# Reading side-chain replacements in a minibinder against a Shewanella regulatory protein

The starting design is a helical minibinder of 84 residues, modelled with its second and third helices against a Shewanella protein of the adhesin biosynthesis transcription regulatory family. Every structure and binding effect here is computed, not measured.

Target sequence: MNYLLPGSEPAERMNLIIDGTNMTSKAQIGALLEHYVNGLPAARACARYGIELSNFERAQTRLEAEAERIERIKEIDWARFGYQSQKTAPTYQLSDNNAGESA

Starting binder sequence: GDEEFVALARELVRDPGITEDQLAEVAAAIVAKADELQAIVDNPAYSEETRATAKFYYDQLDDLLYQGHRRHERMKRERKRREQ

Here is the predicted structure of the unmutated complex.
Amino acid sequence: MNYLLPGSEPAERMNLIIDGTNMTSKAQIGALLEHYVNGLPAARACARYGIELSNFERAQTRLEAEAERIERIKEIDWARFGYQSQKTAPTYQLSDNNAGESA
Amino acid sequence: GDEEFVALARELVRDPGITEDQLAEVAAAIVAKADELQAIVDNPAYSEETRATAKFYYDQLDDLLYQGHRRHERMKRERKRREQ
Repeated sequence: MNYLLPGSEPAERMNLIIDGTNMTSKAQIGALLEHYVNGLPAARACARYGIELSNFERAQTRLEAEAERIERIKEIDWARFGYQSQKTAPTYQLSDNNAGESA
Repeated sequence: GDEEFVALARELVRDPGITEDQLAEVAAAIVAKADELQAIVDNPAYSEETRATAKFYYDQLDDLLYQGHRRHERMKRERKRREQ
């Protein structure tokens, strides 16, 4: 599940998410910021910051989990205004209203 | 040119006899070339064809660098096991 979009995340948002993960390595955090804020591919970020790709990938998993947690909170708040999340749509209601055709 | 660079990089990353130091040198060269190609991809002064060609080789180098990271990590683990 991709809650984070490489190259498209504001630095402030990434710093808040990272803060929720207890990560403290400056090199790992730097590589993650280059990847998510500036779009540097993971392999180059790891080479540039001198970190192992496997460690970087585990850190990405931790960030996605934190981003998911935050998104779930937002979905609950959104529902309080009468919005219903389509991700958990009622099984029988959505099957009745499939889109007509291409689009 | 870039095609020749990518072909050589591929051969070296996959060379069963490559050492850790040689793989690190190849990875650094891949990073430098990928940075150069990205500068072309991101510069609208270049034609669409030139940018697309740079992107084509850039993507291949990114994949090779990923493979190189995986391989280097395996070589480090094997070396540490032998030293135990």

Binder residues A34, D35 and Q38 on helix 2 join Y58 and L65 on helix 3 around target R44. Further along helix 3, binder Y66, H69, R70 and E73 face a neighbouring patch that includes target E52, L53, S54 and E57. Each variant makes one replacement in the running best, initially this design, and is compared with it.

## 1. D35→I

Binder D35, on helix 2, forms salt bridges with target R44 and R48. Let's talk about putting isoleucine there: it is predicted to hurt binding badly.

No reliable binding mode emerges. A hydrocarbon side chain cannot balance the arginines' positive charge, which probably explains the loss. The starting design stays.

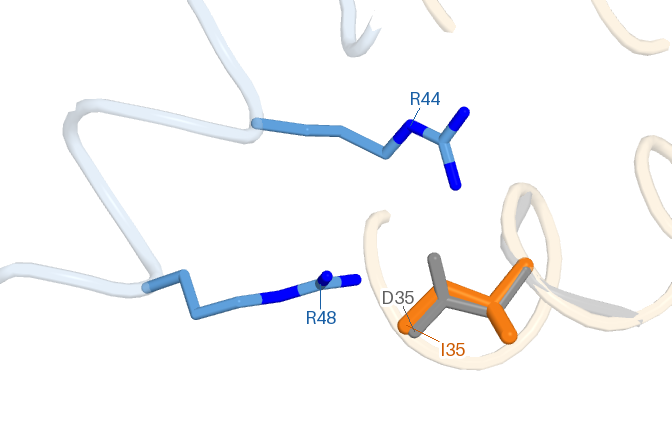
D35→I is laid onto the earlier design's pose, with the old side chain gray, the new one orange, and target R44 and R48 blue. Throughout, dashed lines are the polar contacts of just the one model drawn; some don't hold up in repeat predictions, and the text doesn't count them.

## 2. D35→Y

The same arginine-pairing aspartate now becomes tyrosine. In the presence of D35→Y, predicted binding appears greatly diminished.

Again the binder cannot be placed with confidence. Tyrosine offers a hydroxyl but, like isoleucine, no charge, suggesting that the carboxylate is what matters. D35 is kept.

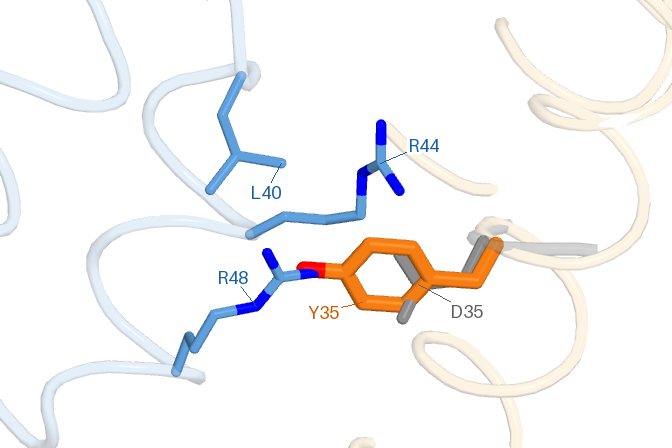
D35→Y is overlaid on the earlier pose beside target L40, R44 and R48.

## 3. H69→Q

Binder H69, on helix 3, hydrogen-bonds to the backbone of target A43 and rests against target A43, C46, A47 and L53. Think of H69→Q as a predicted upgrade to binding.

Glutamine keeps the backbone bond and the contacts with A43 and L53. Elsewhere, binder D62 settles against target P41 and R44, forming a salt bridge with the arginine, while binder Y58 loses its hydrogen bond to R44. The flexible amide may let the helix seat more comfortably. Q69 is carried forward.

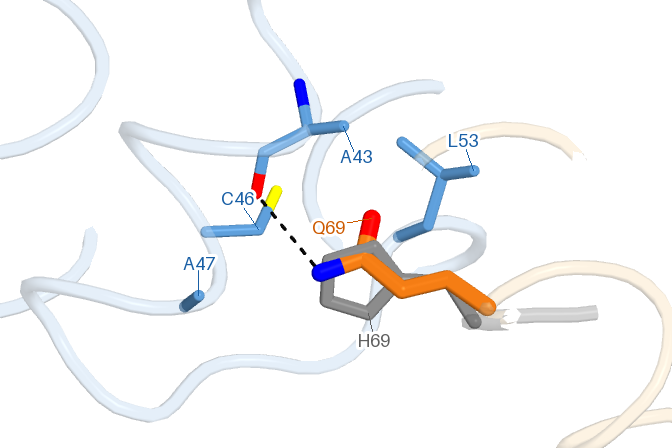
H69→Q is shown with target A43, C46, A47 and L53.

## 4. A34→V

The methyl group of binder A34, on helix 2, lies against target R44. With valine there, the binder is predicted to be far looser than the running best.

The complex has no dependable arrangement. Valine branches close to the backbone, so it may crowd the arginine, and it also suits helices less well. Alanine stays.

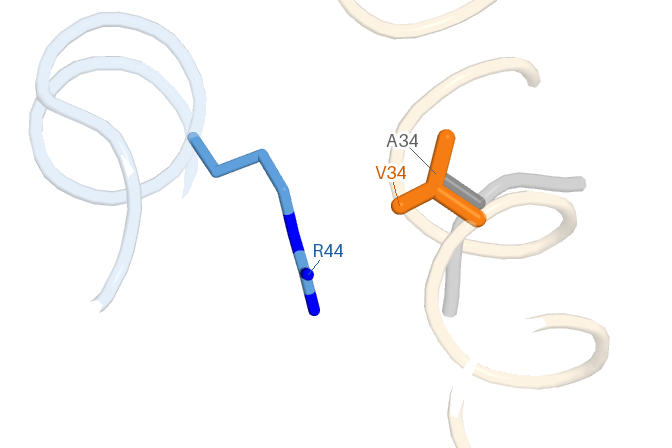
A34→V is shown beside target R44.

## 5. Q69→F

Binder Q69 hydrogen-bonds to the backbone of target A43 and touches both that residue and target L53. Applied to this binder, Q69→F is predicted to be strongly detrimental.

The ring contacts target A43, A47 and L53 but cannot make the backbone bond. Binder D62 loses its contact and salt bridge with target R44, although binder Y58 regains its hydrogen bond there. Nonpolar contact apparently cannot repay those losses, and Q69 remains.

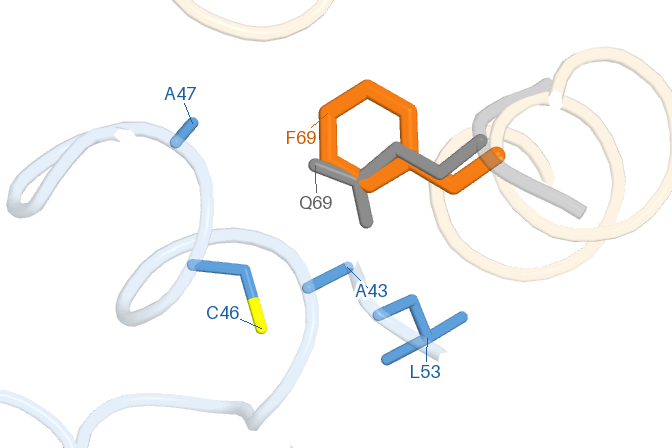
Q69→F is shown with target A43, C46, A47 and L53.

## 6. A34→Y

Let's talk about A34→Y, which puts an aromatic ring where the binder's methyl meets target R44. It is expected to hurt binding severely.

No trustworthy complex results. Taken with valine, this suggests that the position has little room to spare, so A34 is retained.

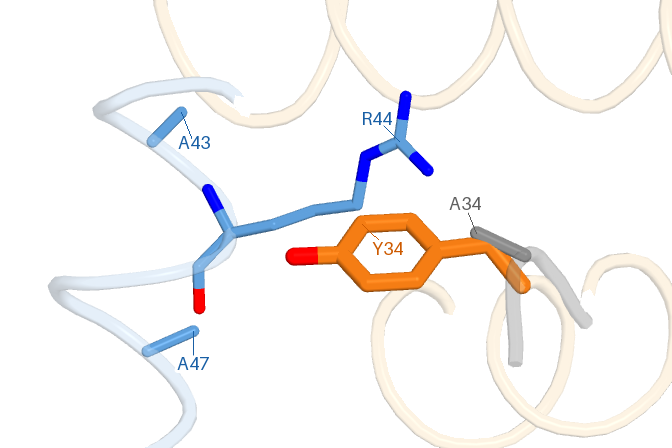
A34→Y is shown with target A43, R44 and A47.

## 7. Q38→Y

Binder Q38, on helix 2, hydrogen-bonds to target R44. In the presence of Q38→Y, modelled binding appears sharply diminished.

The binder's placement becomes uncertain, leaving no new contacts to read. A rigid ring may be too bulky for the group of side chains surrounding the arginine. Q38 stays.

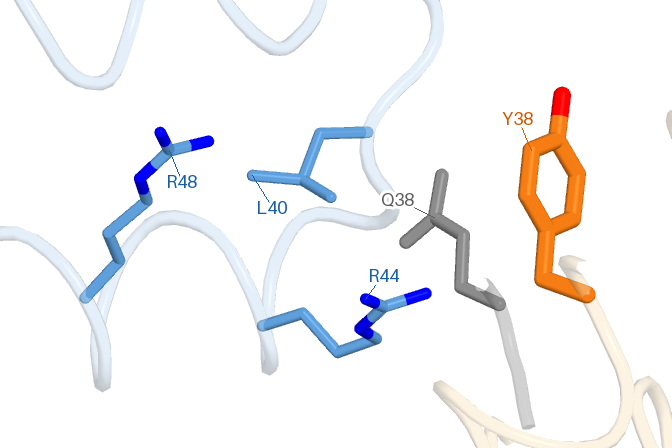
Q38→Y is shown with target L40, R44 and R48.

## 8. Q38→E

Glutamate keeps the shape of binder Q38 while turning its amide, the partner of target R44, into an acid. Think of Q38→E as a large downgrade to predicted binding.

There is no convincing docked structure to explain this. An acid beside an arginine looks attractive, but binder D35 and D62 already pair with R44, and another negative charge may repel them. The running best is unchanged.

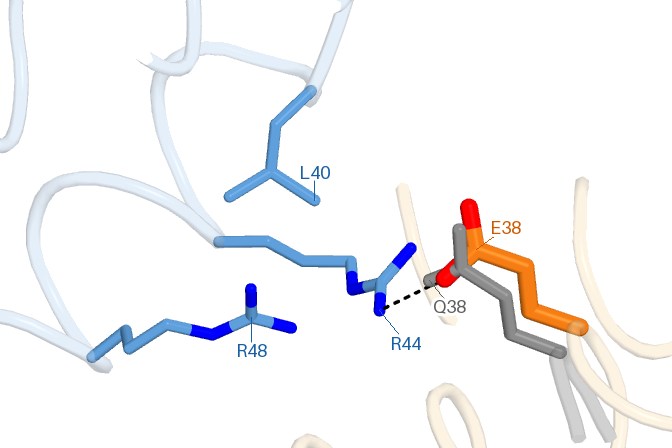
Q38→E is shown with target L40, R44 and R48.

## 9. K76→L

In the running best, binder K76 on helix 3 forms a salt bridge with E52 in a target loop. The K76→L variant is computed to bind far more loosely.

It finds no well-defined position on the target. Lysine plausibly offsets the negative charge where binder E73 approaches target E52, which leucine cannot do. K76 is kept.

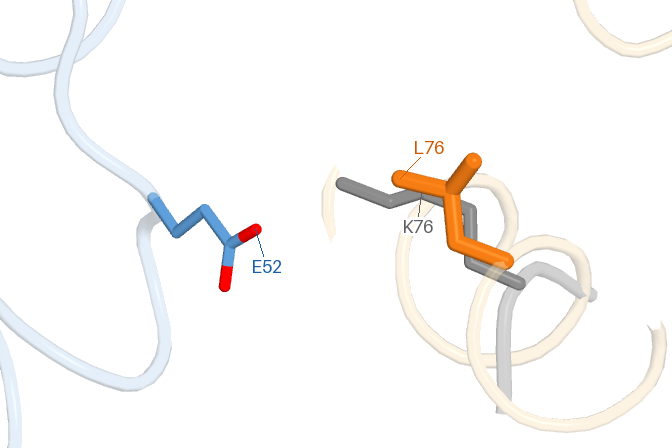
K76→L is shown beside target E52.

## 10. Y66→A

Binder Y66, on helix 3, leans on target L53 and hydrogen-bonds to target E57. Applied to this binder, Y66→A is predicted to be beneficial.

Alanine only grazes target A43 and L53, and binder E73 also loses its packing against L53. The contacts do not explain the gain, though alanine's preference for helices or relief of crowding could contribute. A66 joins Q69 in the running best.

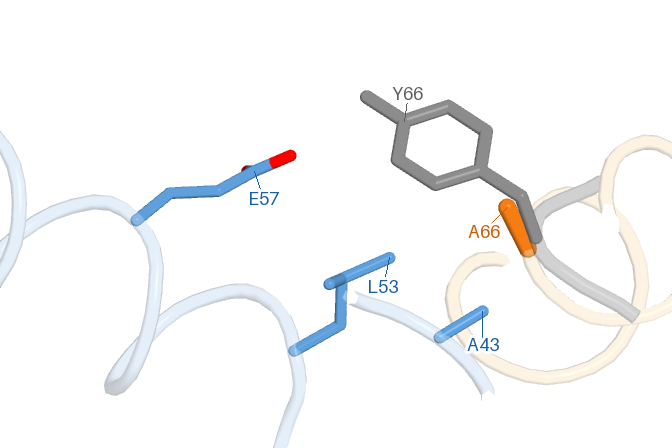
Y66→A is shown with target A43, L53 and E57.

## 11. D62→L

Binder D62, on helix 3, touches target P41 and R44 and forms a salt bridge with the latter. Consider leucine, similarly branched but uncharged: it is predicted to hurt binding greatly.

No reliable complex is obtained. As at binder position 35, removing an acidic partner of R44 is the likely cause. D62 remains.

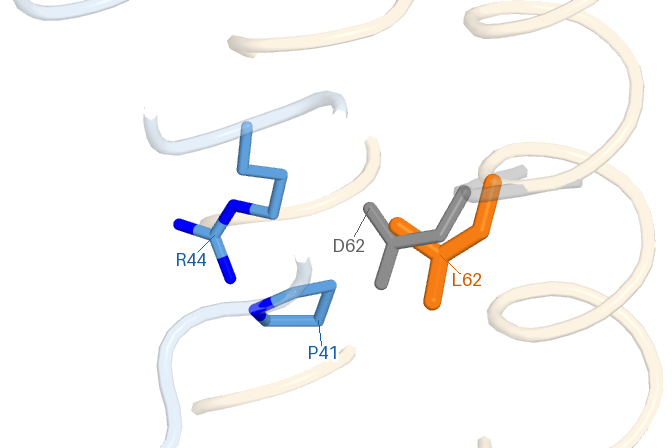
D62→L is shown with target P41 and R44.

## 12. E73→R

Binder E73, on helix 3, sits against target E52 despite their like charges. It also hydrogen-bonds to the backbone of target L53 and S54 and to the S54 side chain. In the presence of E73→R, computed binding appears much diminished.

The bound arrangement is now uncertain. Arginine could complement E52, but it cannot accept hydrogen bonds from backbone NH groups, and those probably matter more. E73 stays.

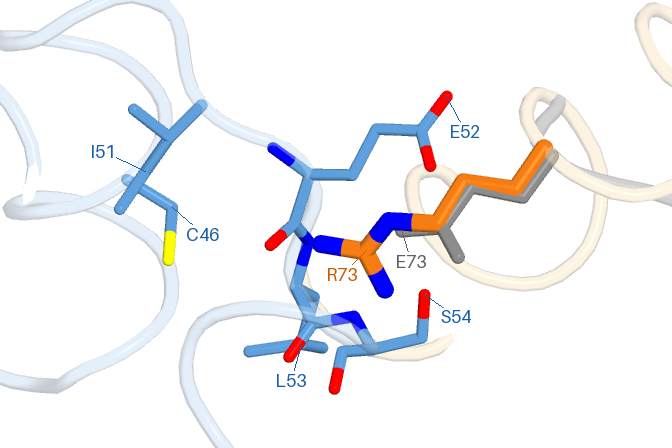
E73→R is overlaid on the earlier pose with target C46, I51, E52, L53 and S54.

## 13. A34→V

Valine again replaces binder A34, which still touches target R44, this time in a design carrying A66. Think of it as a steep downgrade to expected binding.

Once more no credible placement emerges. Trimming binder position 66 apparently makes no room on helix 2, and A34 is kept.

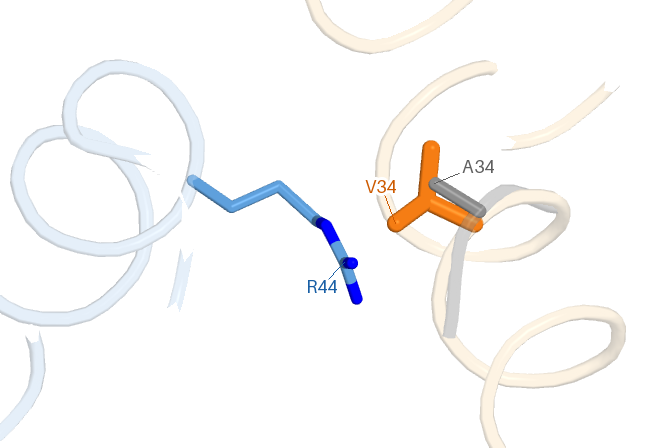
A34→V is overlaid on the earlier pose beside target R44.

## 14. Y58→Q

Binder Y58, on helix 3, now only brushes target P41 and R44. With Y58→Q, the binder is predicted to be tighter than the running best.

Glutamine lies against R44. Its slimmer, more flexible side chain may fit alongside the arginine better than the ring does. Q58 is carried forward with A66 and Q69.

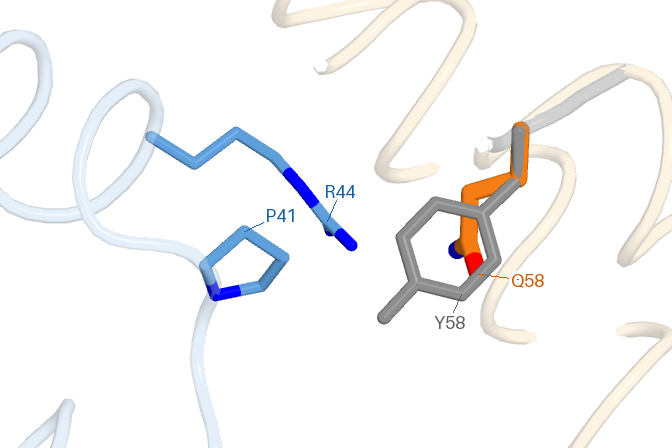
Y58→Q is shown with target P41 and R44.

## 15. L65→W

Binder L65, on helix 3, nestles against target A43 and R44. Applied here, L65→W is predicted to be highly detrimental to binding.

The variant has no clear binding mode. Tryptophan is probably too large for the space leucine fills and may hold the surfaces apart. L65 remains.

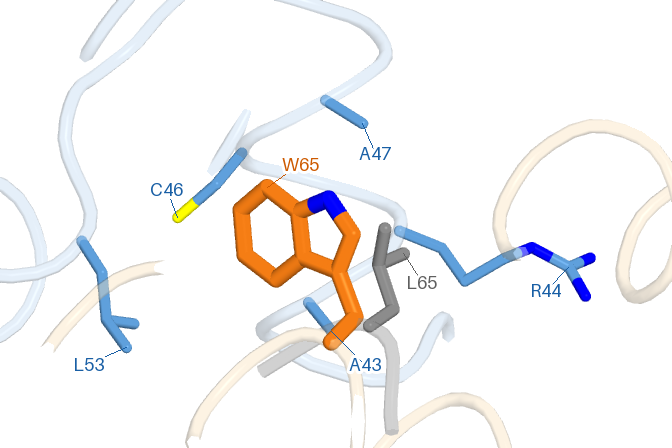
L65→W is shown with target A43, R44, C46, A47 and L53.

## 16. E73→D

Binder E73 still touches target E52 and hydrogen-bonds to target L53 and S54. Let's talk about shortening it by one carbon: E73→D is predicted to hurt binding substantially.

Aspartate stays against the like-charged E52 but loses the hydrogen bonds, and binder Q58 loses contact with target R44. Together with the arginine variant, this suggests that the position needs an acceptor with enough reach. E73 is retained.

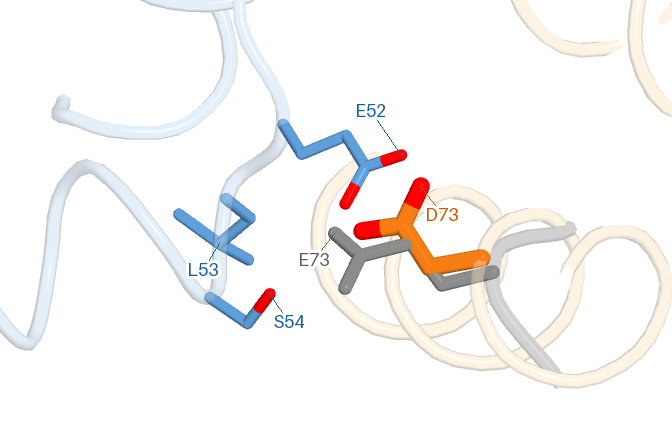
E73→D is shown with target E52, L53 and S54.

## 17. Q38→N

Asparagine shortens binder Q38, whose amide hydrogen-bonds to target R44. In the presence of Q38→N, predicted binding appears essentially unaffected.

The shorter amide loses the bond and scarcely reaches R44. That bond therefore seems dispensable, so tyrosine and glutamate more likely suffer from the bulk or charge they add. The running best keeps Q38.

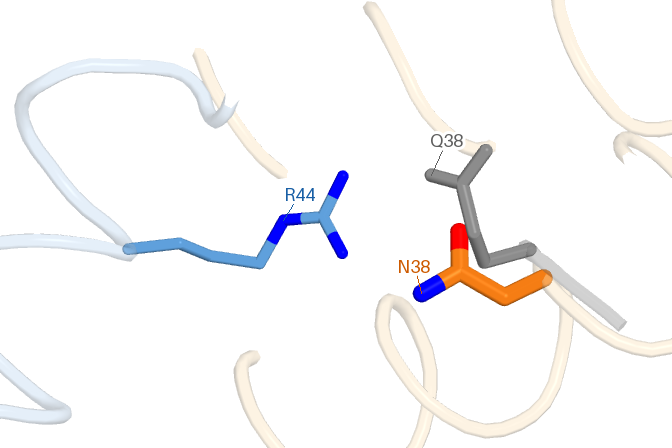
Q38→N is shown beside target R44.

## What the predictions favor

The best design overall carries Y58→Q + Y66→A + H69→Q. It is predicted to bind far better than the start, and its interface is modelled with confidence.

Final binder sequence: GDEEFVALARELVRDPGITEDQLAEVAAAIVAKADELQAIVDNPAYSEETRATAKFYQDQLDDLLAQGQRRHERMKRERKRREQ

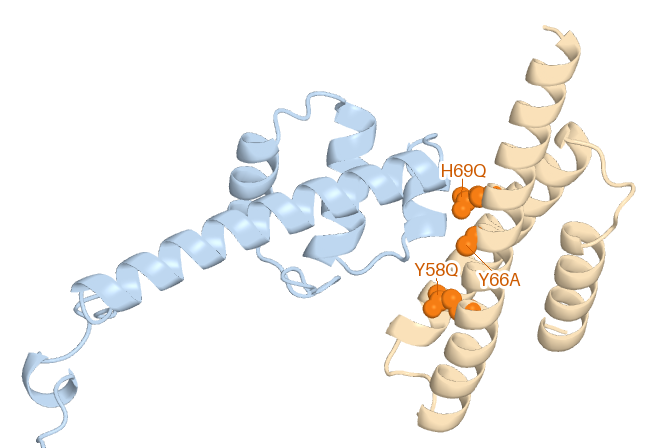
The final complex shows the target in pale blue and the binder in pale orange, with side chains that differ from the start as orange spheres.

The predictions favor a binder that closely surrounds target R44. Aspartates at binder positions 35 and 62 balance its charge, with D35 also reaching target R48. A small alanine at binder 34, leucine at 65 and glutamine at 58 supply the packing, and position 38 accepts a neutral amide of either length.

Along helix 3, they favor polar side chains that reach the target's backbone: glutamine at 69 for target A43, and glutamate at 73 for target L53 and S54. Binder K76 pairs with target E52, and binder R70, which no variant tests, pairs with target E57. At binder position 66, alanine is preferred to tyrosine despite making less contact.

The replacements to avoid, on these predictions, are those that remove the binder's charge at 35, 62 or 76, add bulk at 34, 38 or 65, introduce an acid at 38, or give up the backbone hydrogen bonds made by 69 and 73.